# Fitting a nanobody to a charged helical surface

How do you grip a surface where lysine, arginine and acidic side chains surround a little exposed valine and methionine? Charged tips need water or polar partners, while the carbon beside them suits a greasy cover. This is the problem posed by a largely helical site on a VOC family protein from Sphingobacterium.

Target sequence: MKLDPIVAVQDVQKSAVWYERLLNLHNSHGGENFAVLQDSSGETIICLHQWAEHHHPSMENPDLAHGNGLILYFKTKDYQGIYDTAKEMQIKMIEDLHRNMNSKKMEFSFYDLDGYYISITEDHNYEG

Starting nanobody: QVQLVESGGGLVQPGGSLRLSCAASGFIFSNTDFGWYRQAPGKQRELVARFATGVEPKYADSVKGRFTISGDNAKNTVYLQMNSLKPEDTAVYYCNALDLTLPSRDPEYDYWGQGTQVTVSS

Predicted complex (target, then binder):
């Protein structure tokens, strides 16, 4: 079983470019209202959908808190490179780069352009 | 103050080439998503190509393989190299800029230039 997160955004093109630059993804879908962002191996990481009335109940009201109680938690070996790119992009950090005292992993967090909470964390295997 | 100024349009024969420039002032170039759009008489404005730092450029199907978008950060300029031009490429070409540092709800993130005319005729 795989999960493809689909988040509603105001401007799919703008958000797709922002994610592509920040996370080294590519948009494999060429529509104005939908983006499929994939890593270099072709795995889907996140999808972006235009806000829409009467099609998806979860995507009908952009005035509600976006993803309250949800963290988009990205585990990566390249957390430092993403951090450096985020600084170049002038992204405001909610939690700046630090080592989590419990997990012992480097992490940082911020909001995306639509207010979804993102945490970038050091990749690790559960085996060790 | 932000500004987008297009240049490089003109009259060219079919099969010819033109290079459009969009000079962007007041933007942080690496934090801006640029696009070229075009509008022919009686038609809606359509996307031609998009460019952003660190992102693979995107093209409309009708121009793939003939047009190339590129950027020069040092000059704050985006280019559209147009090769193998056809009469159906005749349009006013507009530069567009999206400020990636602004939240998507901010009304000041989307900017347009005044356009440059491209005419392809035999």
């Amino acid at each position: 079983m795989k999960l493809d997160p689909i988040v509603a955004v105001q401007d799919v093109q703008k958000s797709a470019v922002w994610y592509e630059r920040l996370l080294n993804l590519h948009n494999s879908h060429g529509g104005e209202n939908f983006a499929v962002l994939q890593d270099s191996s072709g795995e889907t990481i996140i999808c972006l959908h235009q806000w829409a009335e009467h099609h998806h109940p979860s995507m009908e009201n952009p005035d509600l808190a976006h993803g309250n109680g949800l963290i988009l938690y990205f585990k990566t070996k390249d957390y430092q490179g993403i951090y450096d790119t985020a600084k170049e992009m002038q992204i405001k950090m909610i939690e700046d780069l630090h080592r989590n005292m419990n997990s012992k992993k480097m992490e940082f967090s911020f909001y995306d352009l639509d207010g979804y909470y993102i945490s970038i964390t050091e990749d690790h295997n559960y085996e060790g | 103050q932000v500004q987008l100024v297009e240049s490089g349009g003109g009259l060219v024969q079919p099969g010819g080439s033109l290079r459009l420039s969009c000079a962007a002032s007041g933007f942080i170039f690496s934090n801006t998503d640029f696009g070229w759009y075009r509008q022919a008489p009686g038609k809606q404005r359509e996307l031609v190509a998009r460019f952003a730092t660190g992102v693979e450029p995107k093209y409309a199907d009708s121009v793939k393989g003939r047009f190339t978008i590129s950027g020069d950060n040092a000059k704050n300029t985006v280019y559209l190299q147009m090769n193998s031009l056809k009469p159906e490429d005749t349009a006013v070409y507009y530069c567009n800029a999206l400020d990636l540092t602004l939240p998507s709800r901010d009304p000041e993130y989307d900017y347009w230039g005044q356009g440059t005319q491209v005419t392809v005729s035999s």

All structures and shifts in binding here are computed, and none has been checked by experiment. A script makes each mutant from the best design so far, the incumbent. Residues are numbered sequentially along each chain, with no antibody numbering scheme.

## 1. N31L and R105A

In CDR1, Asn31 hydrogen-bonds to the target's Arg21 and Glu88 backbone and touches its Met89. In CDR3, Arg105 grazes target Gln10. Do N31L and R105A strengthen binding?

No, predicted binding weakens. Leu31 rests on target Met89 and Gln90, binder Thr101 leaves Gln90, and Ala105 stays peripheral. Leucine's packing may not repay the lost hydrogen bonds, though either change could be responsible.

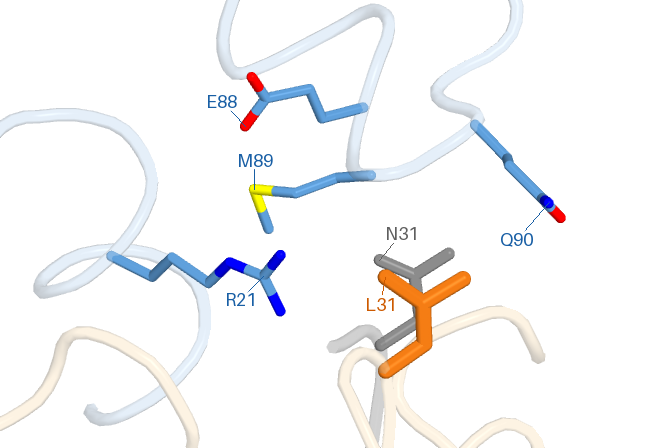
N31L, with the old side chain gray, the new one orange, and target Arg21, Glu88, Met89 and Gln90 blue. In every panel, a dashed line is a polar contact in that particular model; the text follows the consensus of the predictions, so the two can differ.

## 2. P103Y and S104D

In CDR3, Pro103 brushes target Lys14 and Leu113, while Ser104 touches target Gln10 and bonds backbone to backbone with Leu113. Which way do P103Y and S104D move binding?

Sharply downward, in the prediction. No reliable pose emerges, so contacts cannot explain the loss.

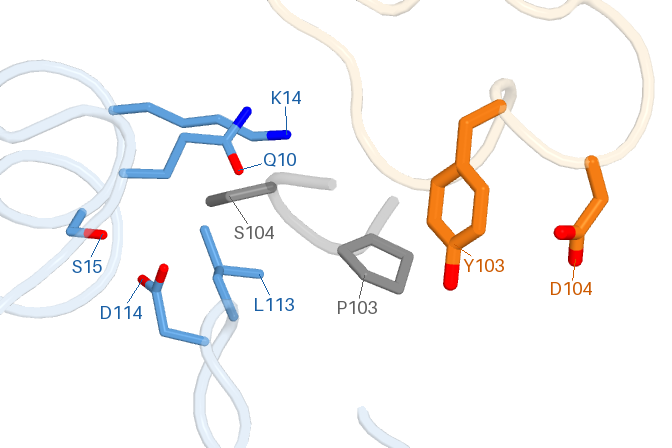
P103Y and S104D overlaid on the incumbent's pose, near target Gln10, Lys14 and Leu113.

## 3. L98Q and D99E

CDR3's Leu98 lies against target Lys14, which also hydrogen-bonds to the backbone of binder Asp99. Do L98Q and D99E favor binding or disfavor it?

They strongly disfavor it in the model, leaving the nanobody's placement uncertain. Glutamine may be a poorer cover for the lysine's carbon chain.

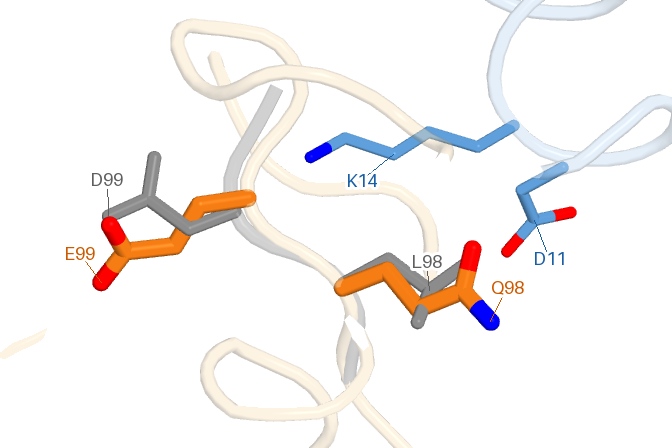
L98Q and D99E overlaid on the incumbent's pose, beside target Asp11 and Lys14.

## 4. N31T and L100E

Asn31 links target Arg21 and Glu88, and CDR3's Leu100 leans on target Lys14. Do N31T and L100E improve on the incumbent?

No, computed binding is far weaker, with no dependable structure. Even near a lysine, glutamate may cost too much to bury.

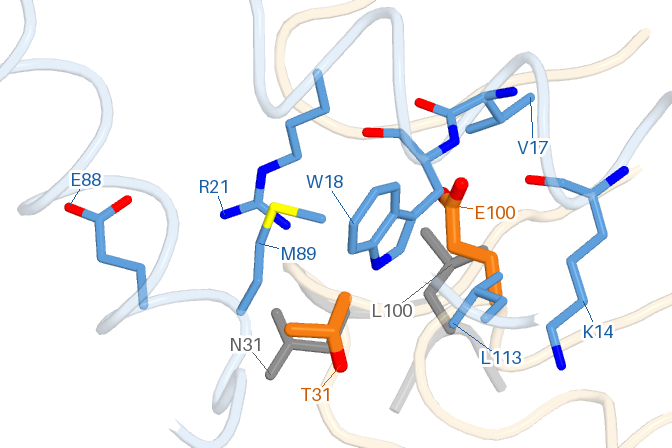
N31T and L100E on the earlier pose, with target Lys14, Arg21 and Glu88.

## 5. D99V and S104G

Asp99 and Ser104 bond through their backbones to target Lys14 and Leu113, respectively. Where does binding go with D99V and S104G?

Steeply down, by prediction, and the pose is unresolved. Backbone bonds depend on loop shape, which a branched valine or flexible glycine could disturb.

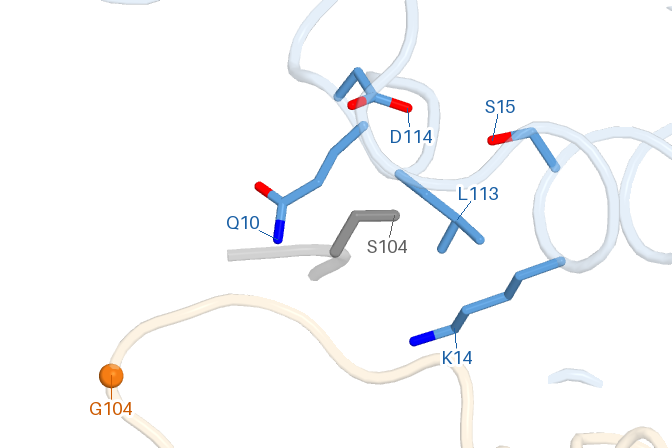
S104G on the earlier pose, near target Gln10 and Leu113.

## 6. S30Y and G54N

The backbone of CDR1's Ser30 bonds to target Arg21, which CDR2's Gly54 only skims. Do S30Y and G54N help or hurt?

They hurt modelled binding badly. Larger side chains might crowd the arginine, but there is no trustworthy pose to check.

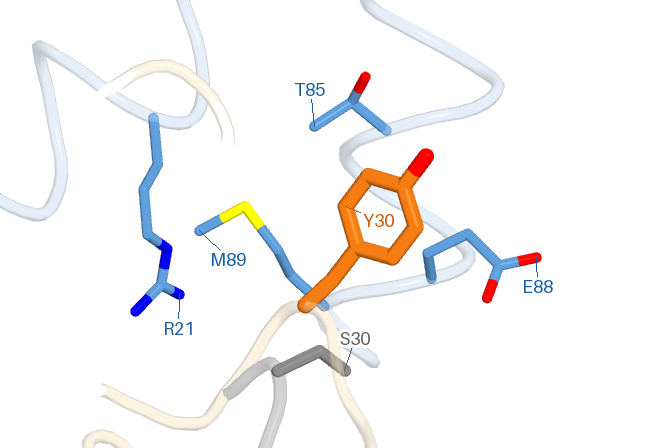
S30Y with target Arg21, Thr85, Glu88 and Met89.

## 7. R50S and A52W

In CDR2, Arg50 rests on target Gln13, and Ala52 just reaches target Val17. Do R50S and A52W bring stronger binding?

No, it is predicted to be much weaker. Without a settled pose, lost arginine packing cannot be told apart from added tryptophan bulk.

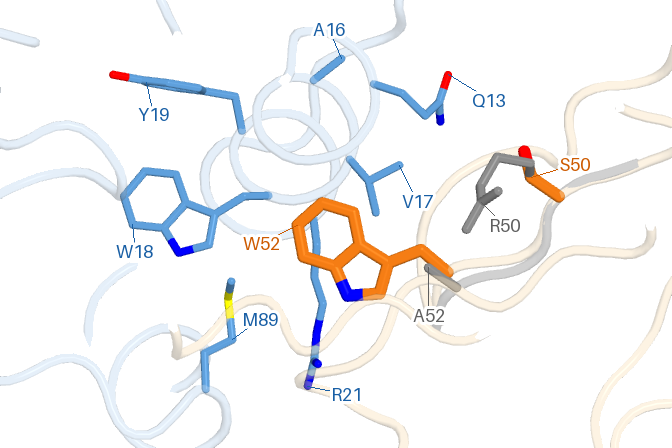
R50S and A52W overlaid on the incumbent's pose, near target Gln13 and Val17.

## 8. A52W and G54Y

Ala52 and Gly54 make only glancing contact with target Val17 and Arg21. In which direction do A52W and G54Y take binding?

Downward: computed binding deteriorates. Trp52 meets target Lys14 and Val17, Tyr54 meets Val17 and Arg21, and binder Asp33 gains a salt bridge to Lys14. But the nanobody shifts, and its Ser30 and Asn31 lose their hydrogen bonds. The added bulk seems to come at CDR1's expense.

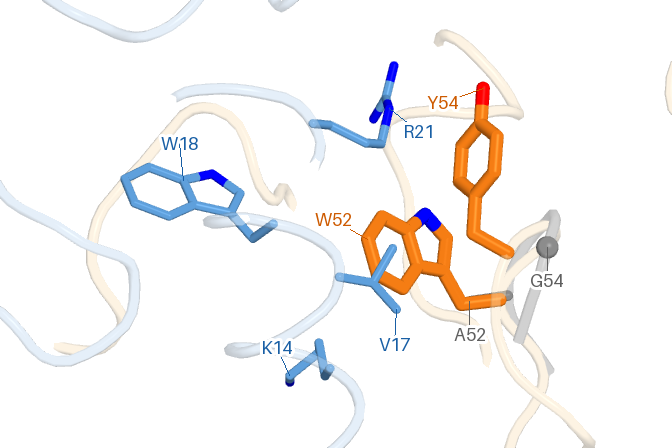
A52W and G54Y near target Lys14, Val17 and Arg21, with the old binder overlaid on the new pose.

## 9. T53V and S104A

CDR2's Thr53 sits against target Arg21, and Ser104 against target Gln10 and Leu113. Do T53V and S104A favor binding or disfavor it?

They disfavor it heavily in the prediction, which finds no convincing pose. Each change removes a hydroxyl, suggesting that at least one of those groups matters.

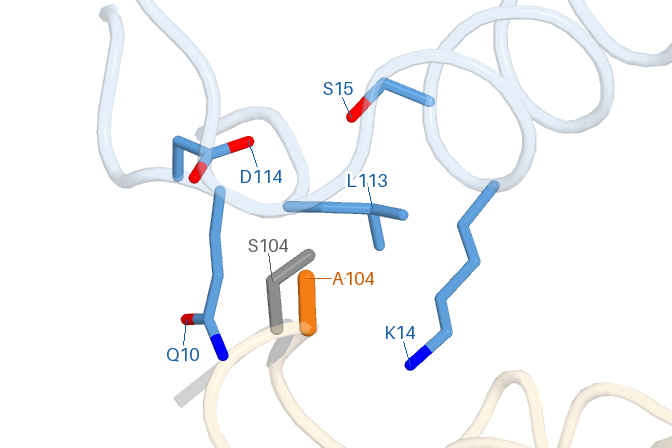
S104A with target Gln10, Leu113 and Asp114.

## 10. S30R and D33N

In CDR1, Ser30 bonds to target Arg21 and Asp33 contacts target Val17. Do S30R and D33N tighten binding?

No, expected binding falls a long way, and no clear arrangement emerges. Repulsion between the new arginine and target Arg21 is one possibility.

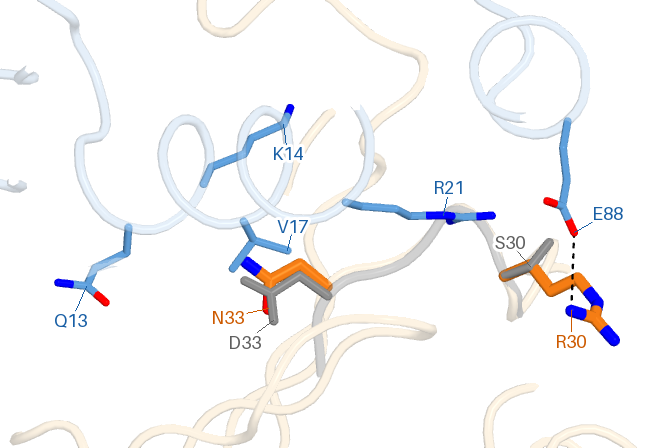
S30R and D33N with target Val17 and Arg21.

## 11. K58R and Y109D

CDR2's Lys58 grazes target Asn27. CDR3's Tyr109 hydrogen-bonds to target Asp11 and lies along target Lys14. Which way does binding move with K58R and Y109D?

Upward: predicted binding improves, and this mutant becomes the incumbent. Arg58 presses against Asn27 and bonds to its backbone, while Asp109 forms a salt bridge with Lys14. Arginine's reach, the new charge pair, or both could explain the gain.

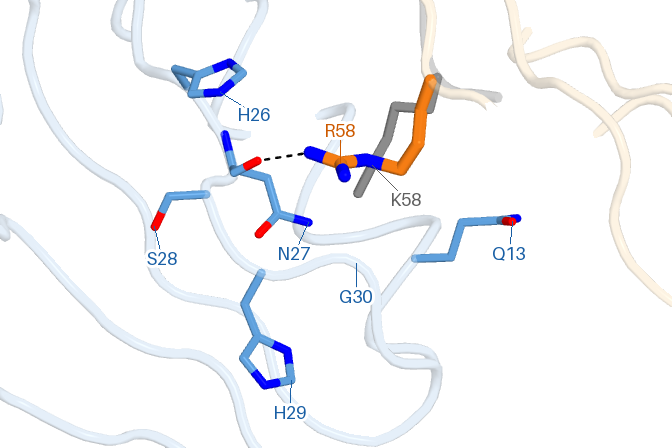
K58R with target His26, Asn27 and His29.

## 12. L100Y and P103E

Leu100 now touches target Lys14 and Val17, while Pro103 skims target Lys14 and Leu113. Do L100Y and P103E help or hinder?

They greatly hinder computed binding, and the pose is uncertain. Tyrosine may be too large here, or the loop may need proline's stiffness.

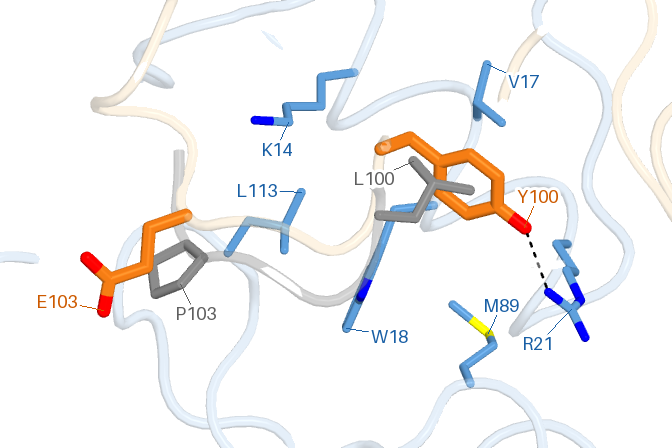
L100Y and P103E with target Lys14, Val17 and Leu113.

## 13. L102W and S104G

The backbone of CDR3's Leu102 bonds to target Lys14, and that of Ser104 to target Leu113. Do L102W and S104G outdo the incumbent?

No, modelled binding drops sharply, with no credible placement. Altered loop geometry is again a plausible cause.

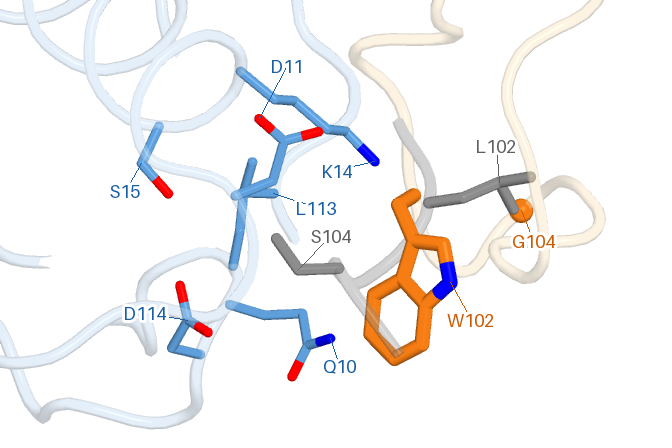
L102W and S104G on the earlier pose, beside target Lys14 and Leu113.

## 14. N31S and G54L

Asn31 bonds to target Arg21 and Glu88, and Gly54 hardly meets that arginine. Where do N31S and G54L send binding?

Far downward, the calculation says, without yielding a reliable complex. Serine may offer too little contact, or leucine too much bulk.

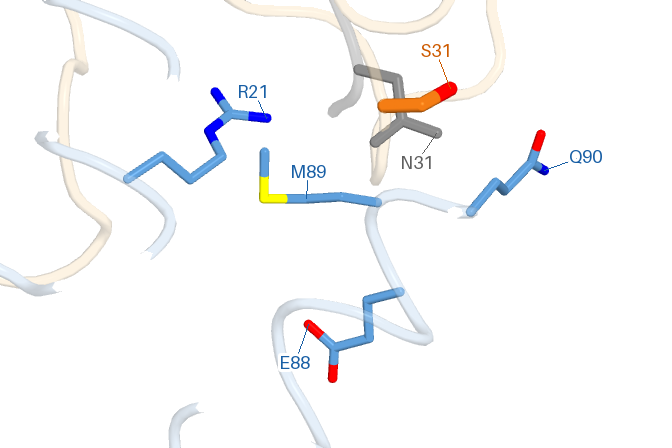
N31S with target Arg21, Glu88 and Met89.

## 15. L98G and S104D

Leu98 flanks target Lys14, and Ser104 adjoins target Gln10 and Leu113. Do L98G and S104D favor binding or disfavor it?

They are predicted to disfavor it strongly. The pose is undetermined, but glycine would remove packing against the lysine, and aspartate might be repelled by nearby target Asp114.

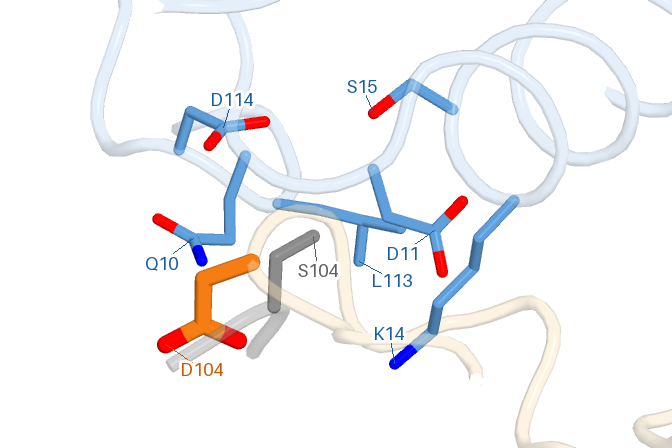
S104D on the earlier pose, near target Gln10, Leu113 and Asp114.

## 16. N31F and D33L

Asn31 bonds to target Arg21 and Glu88 and touches Met89, while Asp33 faces target Val17. Do N31F and D33L bring stronger binding?

Yes, stronger binding is predicted, and both changes carry forward. Phe31 lies across Arg21, Glu88 and Met89, and Leu33 covers Val17. Binder Arg50 gains a salt bridge to target Glu32 and Thr53 a backbone bond to Arg21, though Thr101 leaves target Gln90.

A broad ring may repay the lost hydrogen bonds, and leucine should suit valine better than aspartate does. Neither change is tested alone.

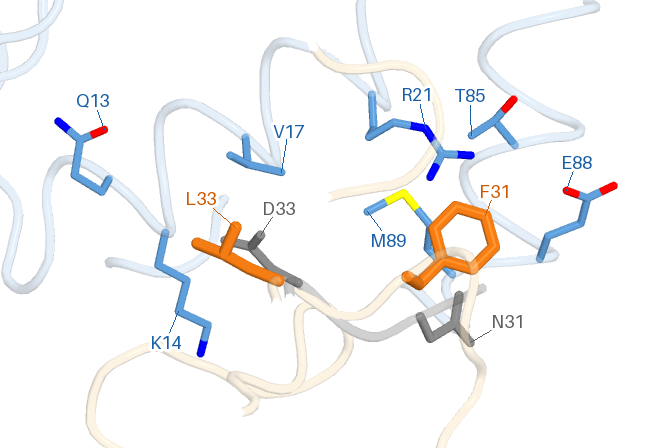
N31F and D33L with target Val17, Arg21, Glu88 and Met89.

## 17. P57T and D109S

CDR2's Pro57 has no lasting target contact, and Asp109 pairs with target Lys14. In which direction do P57T and D109S move binding?

Upward: computed binding improves, and both are kept. Ser109 hydrogen-bonds to Lys14, so the salt bridge appears dispensable. Thr57 finds no steady partner, and binder Arg105 loses a bond to the backbone of target Pro62. These contacts do not explain the gain.

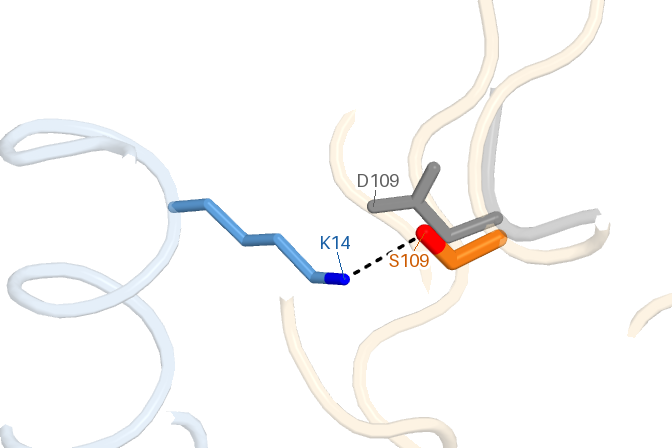
D109S with target Lys14.

## What this target wants

The best design carries N31F, D33L, P57T, K58R and Y109S. It is predicted to bind far better than the start, with a confidently modelled interface.

Final sequence: QVQLVESGGGLVQPGGSLRLSCAASGFIFSFTLFGWYRQAPGKQRELVARFATGVETRYADSVKGRFTISGDNAKNTVYLQMNSLKPEDTAVYYCNALDLTLPSRDPESDYWGQGTQVTVSS

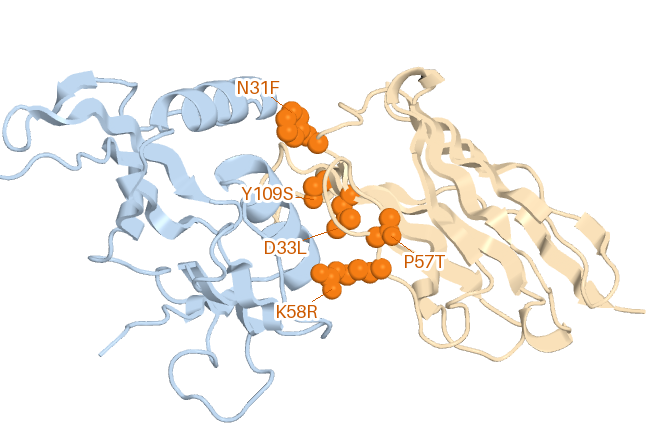
The final complex, with the target pale blue, the binder pale orange, and side chains that differ from the start as orange spheres.

The predictions favor hydrophobic cover from CDR1: an aromatic ring at 31 over target Arg21, Glu88 and Met89, together with leucine at 33 on target Val17. In CDR2, they favor arginines at 50 and 58, reaching the target's Glu32 and the backbone of its Asn27 and His29. Binder Ser30, Thr53 and Val55 gather around target Arg21.

In CDR3, they favor surrounding target Lys14 with leucines at 98 and 100, backbone hydrogen bonds from 99 and 102, and a small polar side chain at 109. Ser104 holds the loop against target Gln10 and Leu113.

They argue against adding bulk at binder positions 30, 52 and 54, and against remodelling 98 through 104, where every mutant tried fares far worse. Because all changes come in pairs, these preferences are firmer for combinations than for any single residue.